Interviewer: A histidine stands out at this site on the target, a response regulator transcription factor, with a threonine and a tyrosine of our 83-residue minibinder resting against it.

The target sequence is: MKNKKNTALIIEDDHISANFYKSVLEKENFTVLVSYTASLGLDILKNSDIDVLILDLNLPDMDGINILKHMYKNPRYNQVSVVIATCKDDEIDIVIGLELGADDYIIKPVRPREMMARIKNSMVKKQYMFPANSESIKFGDNEFDFSSKQLKNNGKNIKLGSKEYHMLLFFLSNPDRIFTRGEILKKIWFIDSDIDTRTVDVHVSGIRKKIKDTSHRYIETVRGIGYRFNKI

The starting binder is: MKELQKEIVEELKEFLKGNGPTESYIQLLLLARKYKKAWRRLGLDNEESRKEQKKFYNRLMDILAEWIKRQEREDSEEEEENQ

Backbone model:
Amino acid sequence: MKNKKNTALIIEDDHISANFYKSVLEKENFTVLVSYTASLGLDILKNSDIDVLILDLNLPDMDGINILKHMYKNPRYNQVSVVIATCKDDEIDIVIGLELGADDYIIKPVRPREMMARIKNSMVKKQYMFPANSESIKFGDNEFDFSSKQLKNNGKNIKLGSKEYHMLLFFLSNPDRIFTRGEILKKIWFIDSDIDTRTVDVHVSGIRKKIKDTSHRYIETVRGIGYRFNKI
Amino acid sequence: MKELQKEIVEELKEFLKGNGPTESYIQLLLLARKYKKAWRRLGLDNEESRKEQKKFYNRLMDILAEWIKRQEREDSEEEEENQ
């Protein structure tokens, strides 16, 4: 039916690492583009259809965060699977990358099987962001539309950040169940990250504002335990 | 390093004036990254400087948490007035 290969872009200044990633991806039948700089990488993103981006945030000409910010603001890149490549002790970079829309991360030095498993898993996650059924969920004055990924409040579109979207979807899919901050972190951010659990509280506060949950009736704090979405 | 801390705190507080909790958290992380890079440029990436970086990160998080509490209090007062 479809004969098109997936295209991967690697933005990585270390030639050894870049060539390693390239060889792994080519064995998996990807067309691979490589940039050793952020500026060339950004040009390739703007002028090519990329299915997967492997991004090192530490680049010689500019901060790789700027590539993520560019992609985050532009719906053209919504279907691009983004995996950041990082060192073990760059926990801040992992968190920033995930907050700006990266789907996963890999820790250097990487094993080929682990790298490909994470890339393939990130591509599957992108598919699951479009549920098969096109129904919406209504709660009070809010309506969340799965097909368009839009939250509306009193008919007005409300913009959600990447992790806010995932967290709201998680809660709407699991009503009346209590989840600890640790459980929410594992589901939304990743099991192997040592992320500050306070990020859960921040995102709950962000969602509460956007769904007009000033009384905390929809997302309830279960004191000493975690959070629950109340089916009303 | 103290002067950089003051600059970062002021930048975060200014950012809070026009942004929501999640956007402010992302900005906080970017500022914490800036502080980490400053220590690395000095060649002082050791256990003691990492403890100082963690202490400063927690201070930034305290500022954000207090701001969120105030915003939620103000939202509740506004809702009561509109009823």

How do they meet?

Designer: Every structure and effect here is predicted, and none comes from measurement. The binder's second helix lies across that histidine, His203, and the target's hydrophobic Val95, Ile96 and Val202. Its third helix runs past target Asp196, Arg198 and Ser205.

Interviewer: Tell me plainly whether T22V helps or harms predicted binding.

Designer: Neither, by prediction. Binder Thr22 hydrogen-bonds to target Glu164 and touches His203. The similarly sized valine gives up the bond, keeps both neighbours and adds target Val202, apparently an even trade. The starting sequence remains the working design.

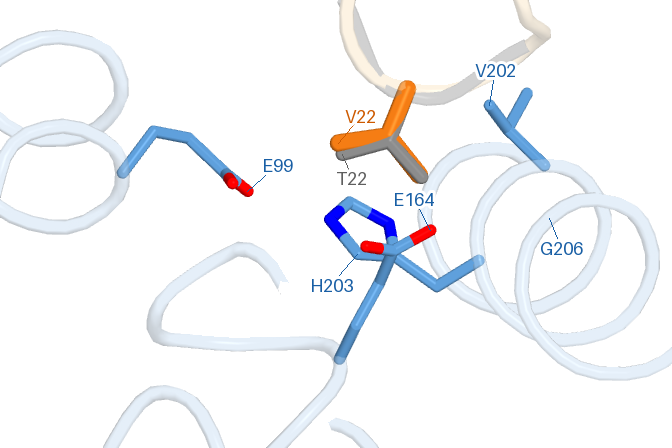
T22V is shown with the old side chain in gray, the new one in orange, and target residues including Glu164, Val202 and His203 in blue. The close-ups each come from a single predicted structure, whose polar contacts are dashed; the text follows the consensus of the predictions, so the two can differ.

Interviewer: Is the Y25H/I26L variant predicted to bind less well than the working design?

Designer: Yes, weaker binding is predicted. At binder position 25, the smaller histidine loses tyrosine's contacts with target Val95 and Glu99 and its hydrogen bond to Thr199. Binder Leu26 meets target Leu100 instead of Glu99. Either mutation could be responsible, and neither is kept.

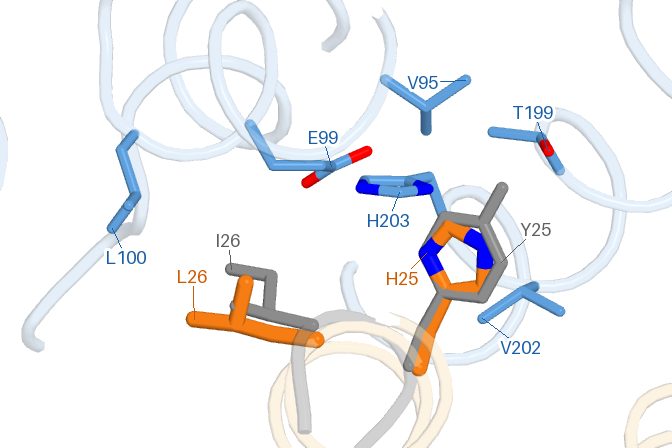
Y25H/I26L is shown with target Val95, Glu99, Leu100 and Thr199.

Interviewer: Could T22V/A32M give a tighter modelled hold?

Designer: Yes, a tighter hold is predicted, and this becomes the working design. Binder Val22 again trades the bond to target Glu164 for contact with Val202. Since T22V alone makes little difference, I infer that binder Met32 contributes, perhaps together with the valine. Like alanine, though, it only grazes target Ile92, so the contacts leave the gain unexplained.

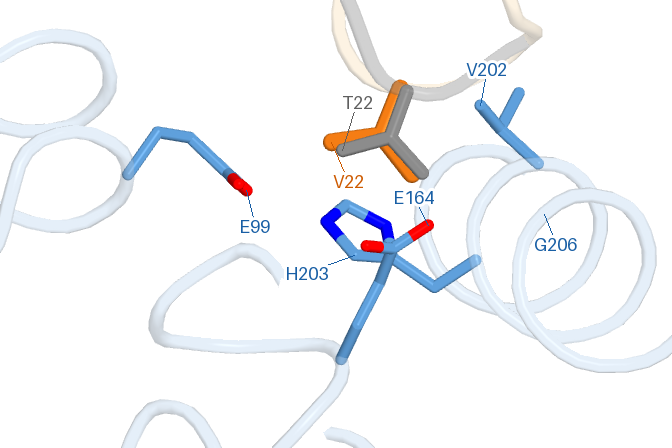
T22V is shown among target Glu164, Val202 and His203.

Interviewer: Does the K36F variant retain less computed affinity than the working design?

Designer: No, it is predicted to have more, and K36F is carried forward. Both lysine and phenylalanine at binder position 36 lie against target Ile92, and an uncharged ring may suit that hydrophobic neighbourhood better. Elsewhere, binder Glu23 gains a salt bridge to target Lys73, while binder Lys37 loses one to target Asp63.

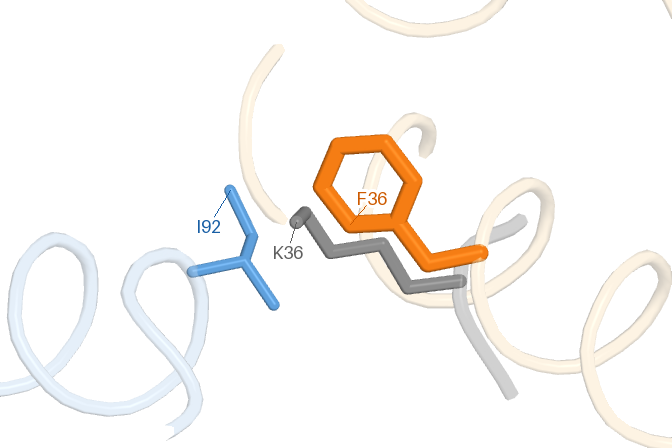
K36F is shown beside target Ile92.

Interviewer: I wonder whether I26Q is expected to make this a weaker binder.

Designer: Yes, a far weaker one in the prediction. Binder Ile26 fits against target Tyr72, Glu99 and Leu100. Glutamine loses the Glu99 contact, and binder Glu23 loses its salt bridges to target Lys73 and Lys210. A polar amide probably fits poorly where a branched hydrocarbon can shed water and pack closely.

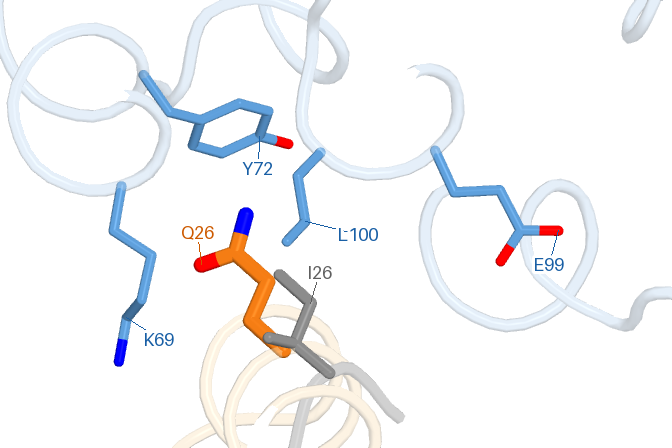
I26Q is shown with target Tyr72, Glu99 and Leu100.

Interviewer: Does L29Y help or harm?

Designer: It harms predicted binding. Binder Leu29 nestles among target Ile92, Val95, Ile96 and Glu99. Tyrosine keeps the hydrophobic partners but loses Glu99, which suggests that its long, flat ring matches this surface less well.

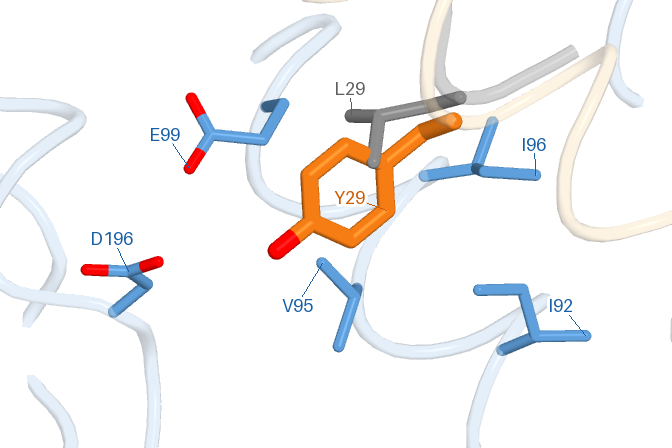
L29Y is shown with target Ile92, Val95, Ile96 and Glu99.

Interviewer: Would you expect V22T/E79K to bind less well than the working design?

Designer: No, comparable binding is expected. Binder Thr22 recovers the hydrogen bond to target Glu164 and lets go of Val202. On the third helix, binder Glu79 hydrogen-bonds to target Thr214, which lysine merely brushes. The working design stays as it is.

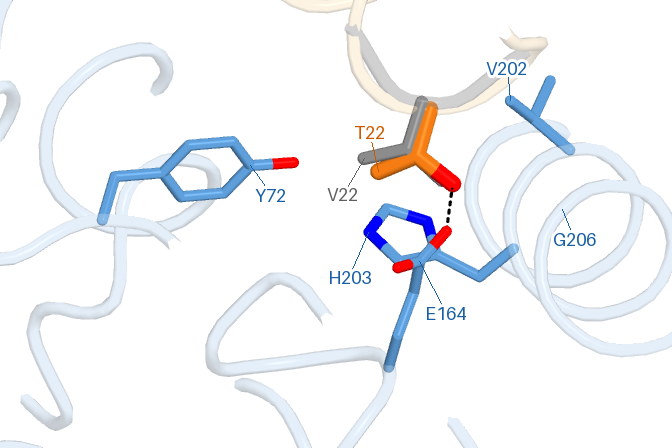
V22T is shown with target Glu164, Val202 and His203.

Interviewer: Could E72Q/E79N tighten the predicted hold?

Designer: No, the modelled hold stays similar, so neither is adopted. Binder Gln72 preserves glutamate's hydrogen bond to target Ser205, an interaction that needs no charge. The shorter binder Asn79 loses the bond to target Thr214, seemingly at little cost.

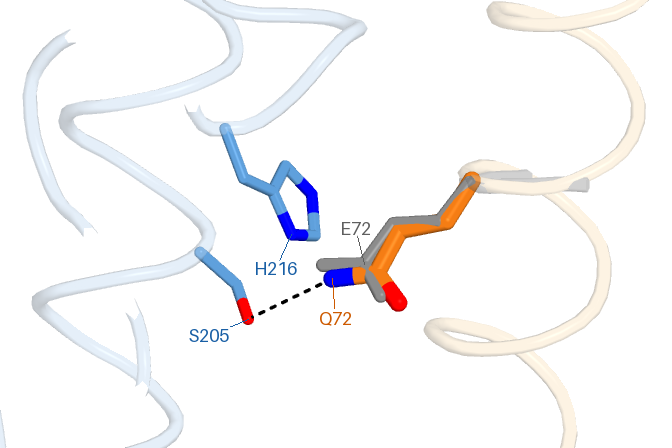
E72Q is shown with target Ser205 and His216.

Interviewer: Is the R40H variant expected to retain less affinity?

Designer: No, its computed affinity is about the same, and the working design stands. Binder Arg40 forms a salt bridge with target Asp90 but also sits near the positive target Lys88. Histidine makes no lasting contact, so losing an attraction and a repulsion together may cancel out.

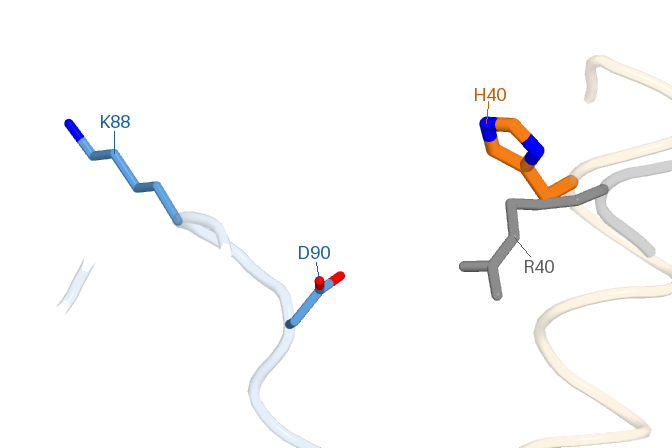
R40H is shown with target Lys88 and Asp90.

Interviewer: Can you tell me whether P21I/D75Q weakens the modelled binding?

Designer: It is predicted to be equivalent, and is not kept. Binder Pro21 covers target Ser205 and Gly206, and isoleucine extends to Val202 and Lys209 too. Binder Gln75 touches target Lys209 and Thr214 but lacks aspartate's salt bridge to that lysine, and binder Glu23 loses its bridge to target Lys210. The added packing may just offset the lost charge pairs.

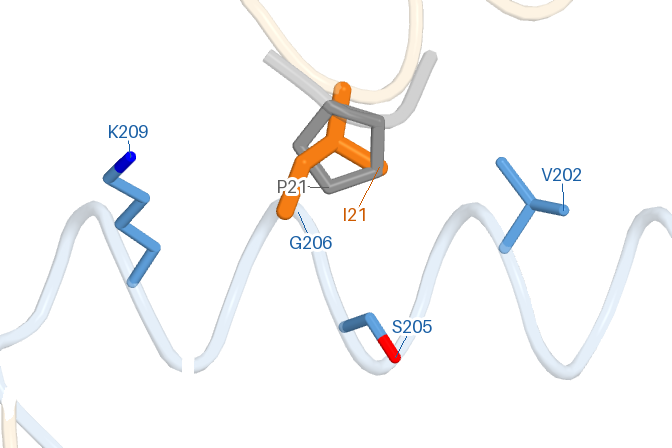
P21I is shown with target Val202, Ser205, Gly206 and Lys209.

Interviewer: Plainly, does V22L help or harm?

Designer: It greatly harms predicted binding. Leucine at binder position 22 keeps target Glu164 and His203 but loses Val202. Threonine lacks that contact too and is tolerated, so shape is the likelier cause. Valine and threonine are compact and branch next to the backbone, whereas leucine carries its bulk farther out.

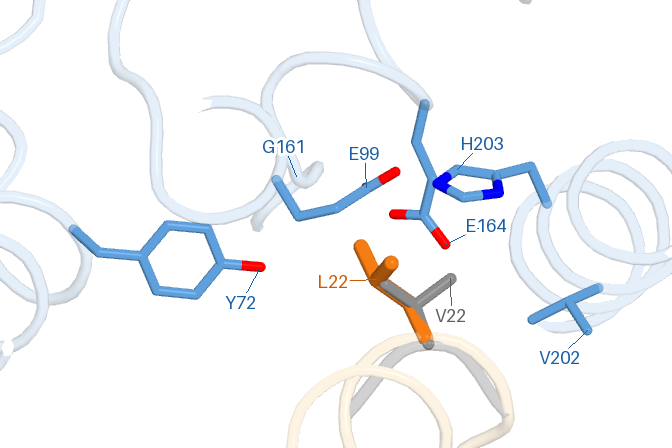
V22L is shown with target Glu164, Val202 and His203.

Interviewer: Would poorer binding be expected from F36W/R40W?

Designer: No, similar binding is predicted, and the working design is unchanged. Binder Trp36 leaves target Ile92 and only skims Asp90. Binder Trp40 has no stable partner, giving up arginine's attraction to target Asp90 and repulsion from Lys88. The Ile92 contact may therefore not be the whole reason phenylalanine outperforms lysine.

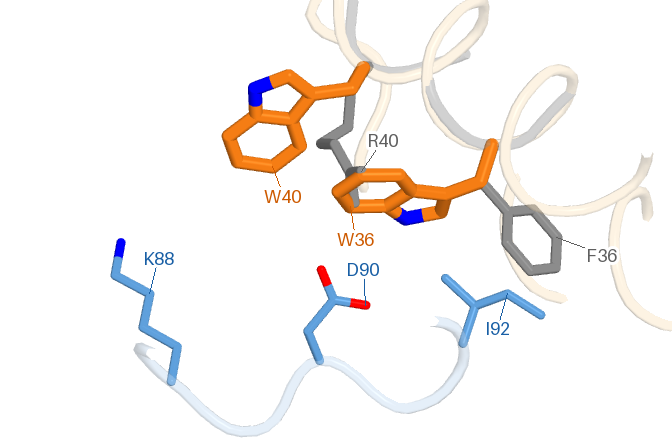
F36W/R40W is shown with target Lys88, Asp90 and Ile92.

Interviewer: Could V22Y/L29M give a firmer modelled grip?

Designer: No, a much looser one is predicted. Binder Tyr22 leaves target Val202, reaches Gly161 and hydrogen-bonds to the backbone of Glu99. Binder Met29 loses leucine's contact with target Glu99, and the bridge from binder Glu23 to target Lys73 goes. Excess bulk at position 22 would agree with V22L, but this variant cannot separate the two mutations.

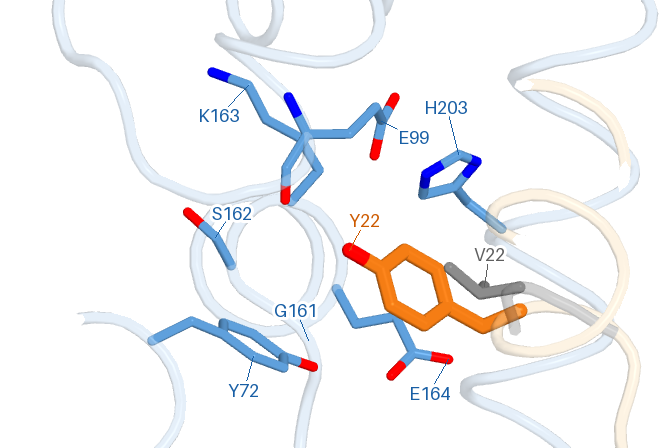
V22Y is shown with target Glu99, Gly161, Glu164 and His203.

Interviewer: Does I26R leave less predicted affinity than the working design has?

Designer: Yes, far less, as computed. Arginine might seem a natural partner for target Glu99, yet binder Arg26 loses that contact, keeping only target Tyr72 and Leu100. Binder Glu23 also parts from target Lys73, and binder Arg33 from target Ile96. As with glutamine, a long polar side chain seems unable to reproduce isoleucine's fit.

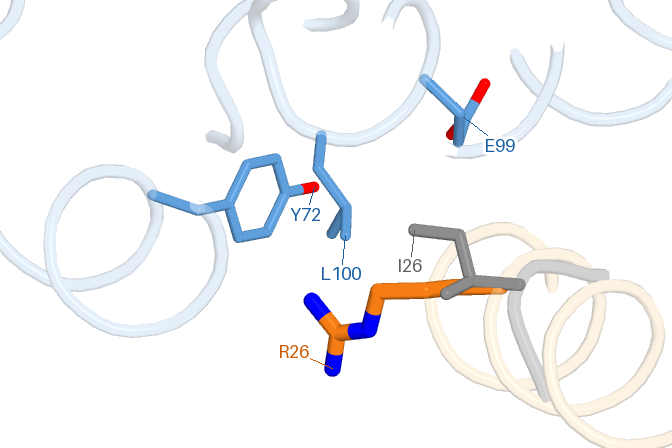
I26R is shown with target Tyr72, Glu99 and Leu100.

Interviewer: I wonder if E79R is expected to make the binder weaker.

Designer: Not weaker, just equivalent in the prediction, so glutamate stays. Binder Arg79 replaces the hydrogen bond to target Thr214 with glancing contact at Thr214 and Ser215. That bond lies near the binder's end, where water probably competes well for it.

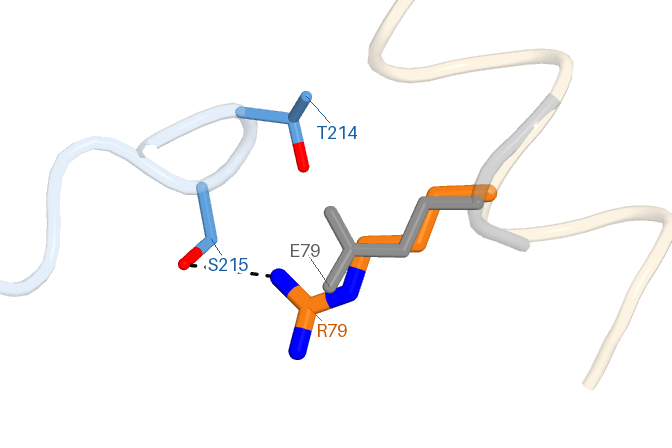
E79R is shown with target Thr214 and Ser215.

Interviewer: Tell me whether I26A/Y57L helps or harms.

Designer: It harms predicted binding severely, and the binder cannot be placed reliably on the target, so I have no new contacts to describe. Alanine removes most of the binder side chain that meets target Tyr72, Glu99 and Leu100. Leucine lacks the hydroxyl that lets binder Tyr57 hydrogen-bond to target Asp196. Either loss, or both, could matter.

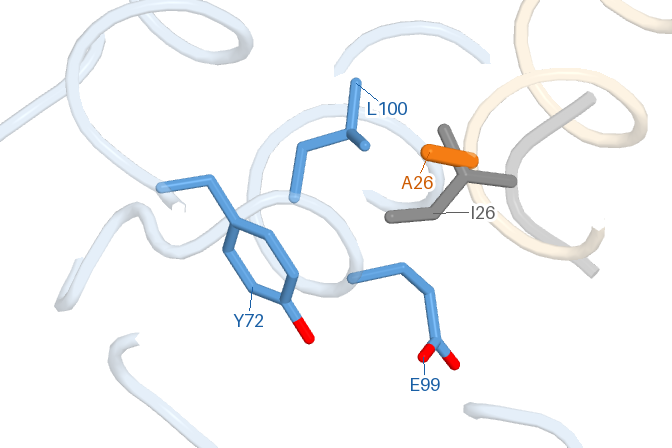
I26A is shown with target Tyr72, Glu99 and Leu100.

Interviewer: Would you expect the I26V variant to bind less well?

Designer: Yes, it is predicted to bind more weakly. Binder Val26 is just one carbon smaller than isoleucine, yet it keeps only target Leu100 and loses Tyr72 and Glu99. It costs less than glutamine or arginine, which suggests that hydrophobic character and reach both count here.

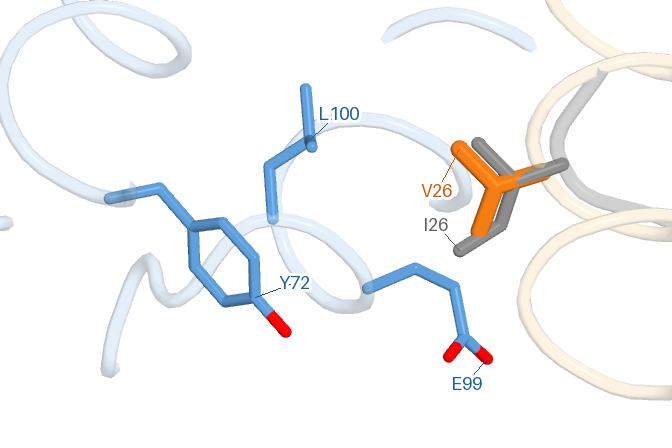
I26V is shown with target Tyr72, Glu99 and Leu100.

Interviewer: Could I68N/E79R strengthen the modelled hold?

Designer: No, the predicted hold stays similar, and neither is retained. Binder Ile68 only brushes target Val202 and Ser205, and asparagine still brushes Ser205, so there is probably little packing to lose. Binder Arg79 here hydrogen-bonds to target Thr214, as glutamate does.

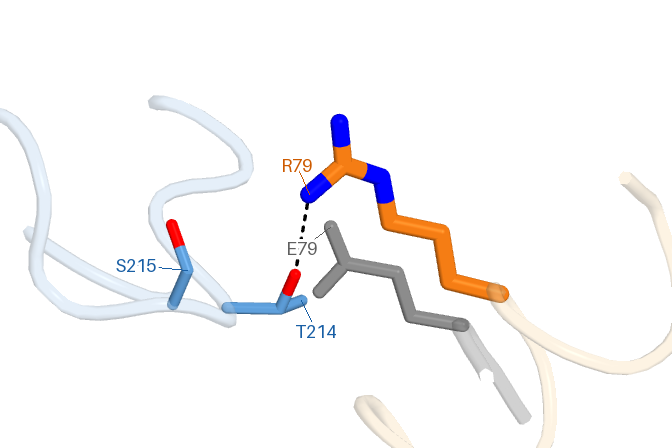
E79R is shown beside target Thr214 and Ser215.

Interviewer: Which design comes out best overall?

Designer: The one carrying T22V/A32M/K36F, which is predicted to bind better than the start and has a confidently modelled interface.

Its sequence is: MKELQKEIVEELKEFLKGNGPVESYIQLLLLMRKYFKAWRRLGLDNEESRKEQKKFYNRLMDILAEWIKRQEREDSEEEEENQ

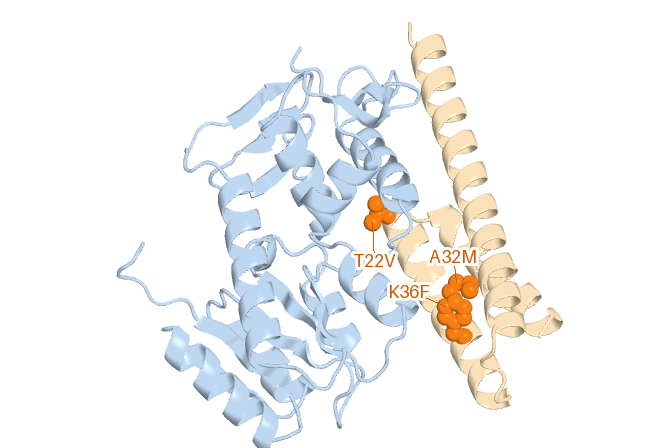
The whole final complex is shown with the target in pale blue, the binder in pale orange, and the side chains that differ from the start as orange spheres.

Interviewer: What does this target want from a binder?

Designer: The predictions favor closely fitted side chains along the binder's second helix. Position 26 does best with isoleucine, spanning target Tyr72, Glu99 and Leu100. Position 22 suits a compact valine or threonine beside target Glu164 and His203, and position 29 favors leucine against target Ile92, Val95 and Ile96. Phenylalanine is preferred to lysine at 36, and methionine at 32 appears useful alongside Val22, for unclear reasons.

Binder positions 21, 40, 68, 72, 75 and 79 accept the mutations tried, several only as pairs, without a clear predicted gain. Binder Tyr25 and Tyr57 are prudent to keep, although neither is changed in isolation. Above all, the predictions favor avoiding extra bulk at 22, tyrosine at 29, and shorter, polar or charged side chains at 26.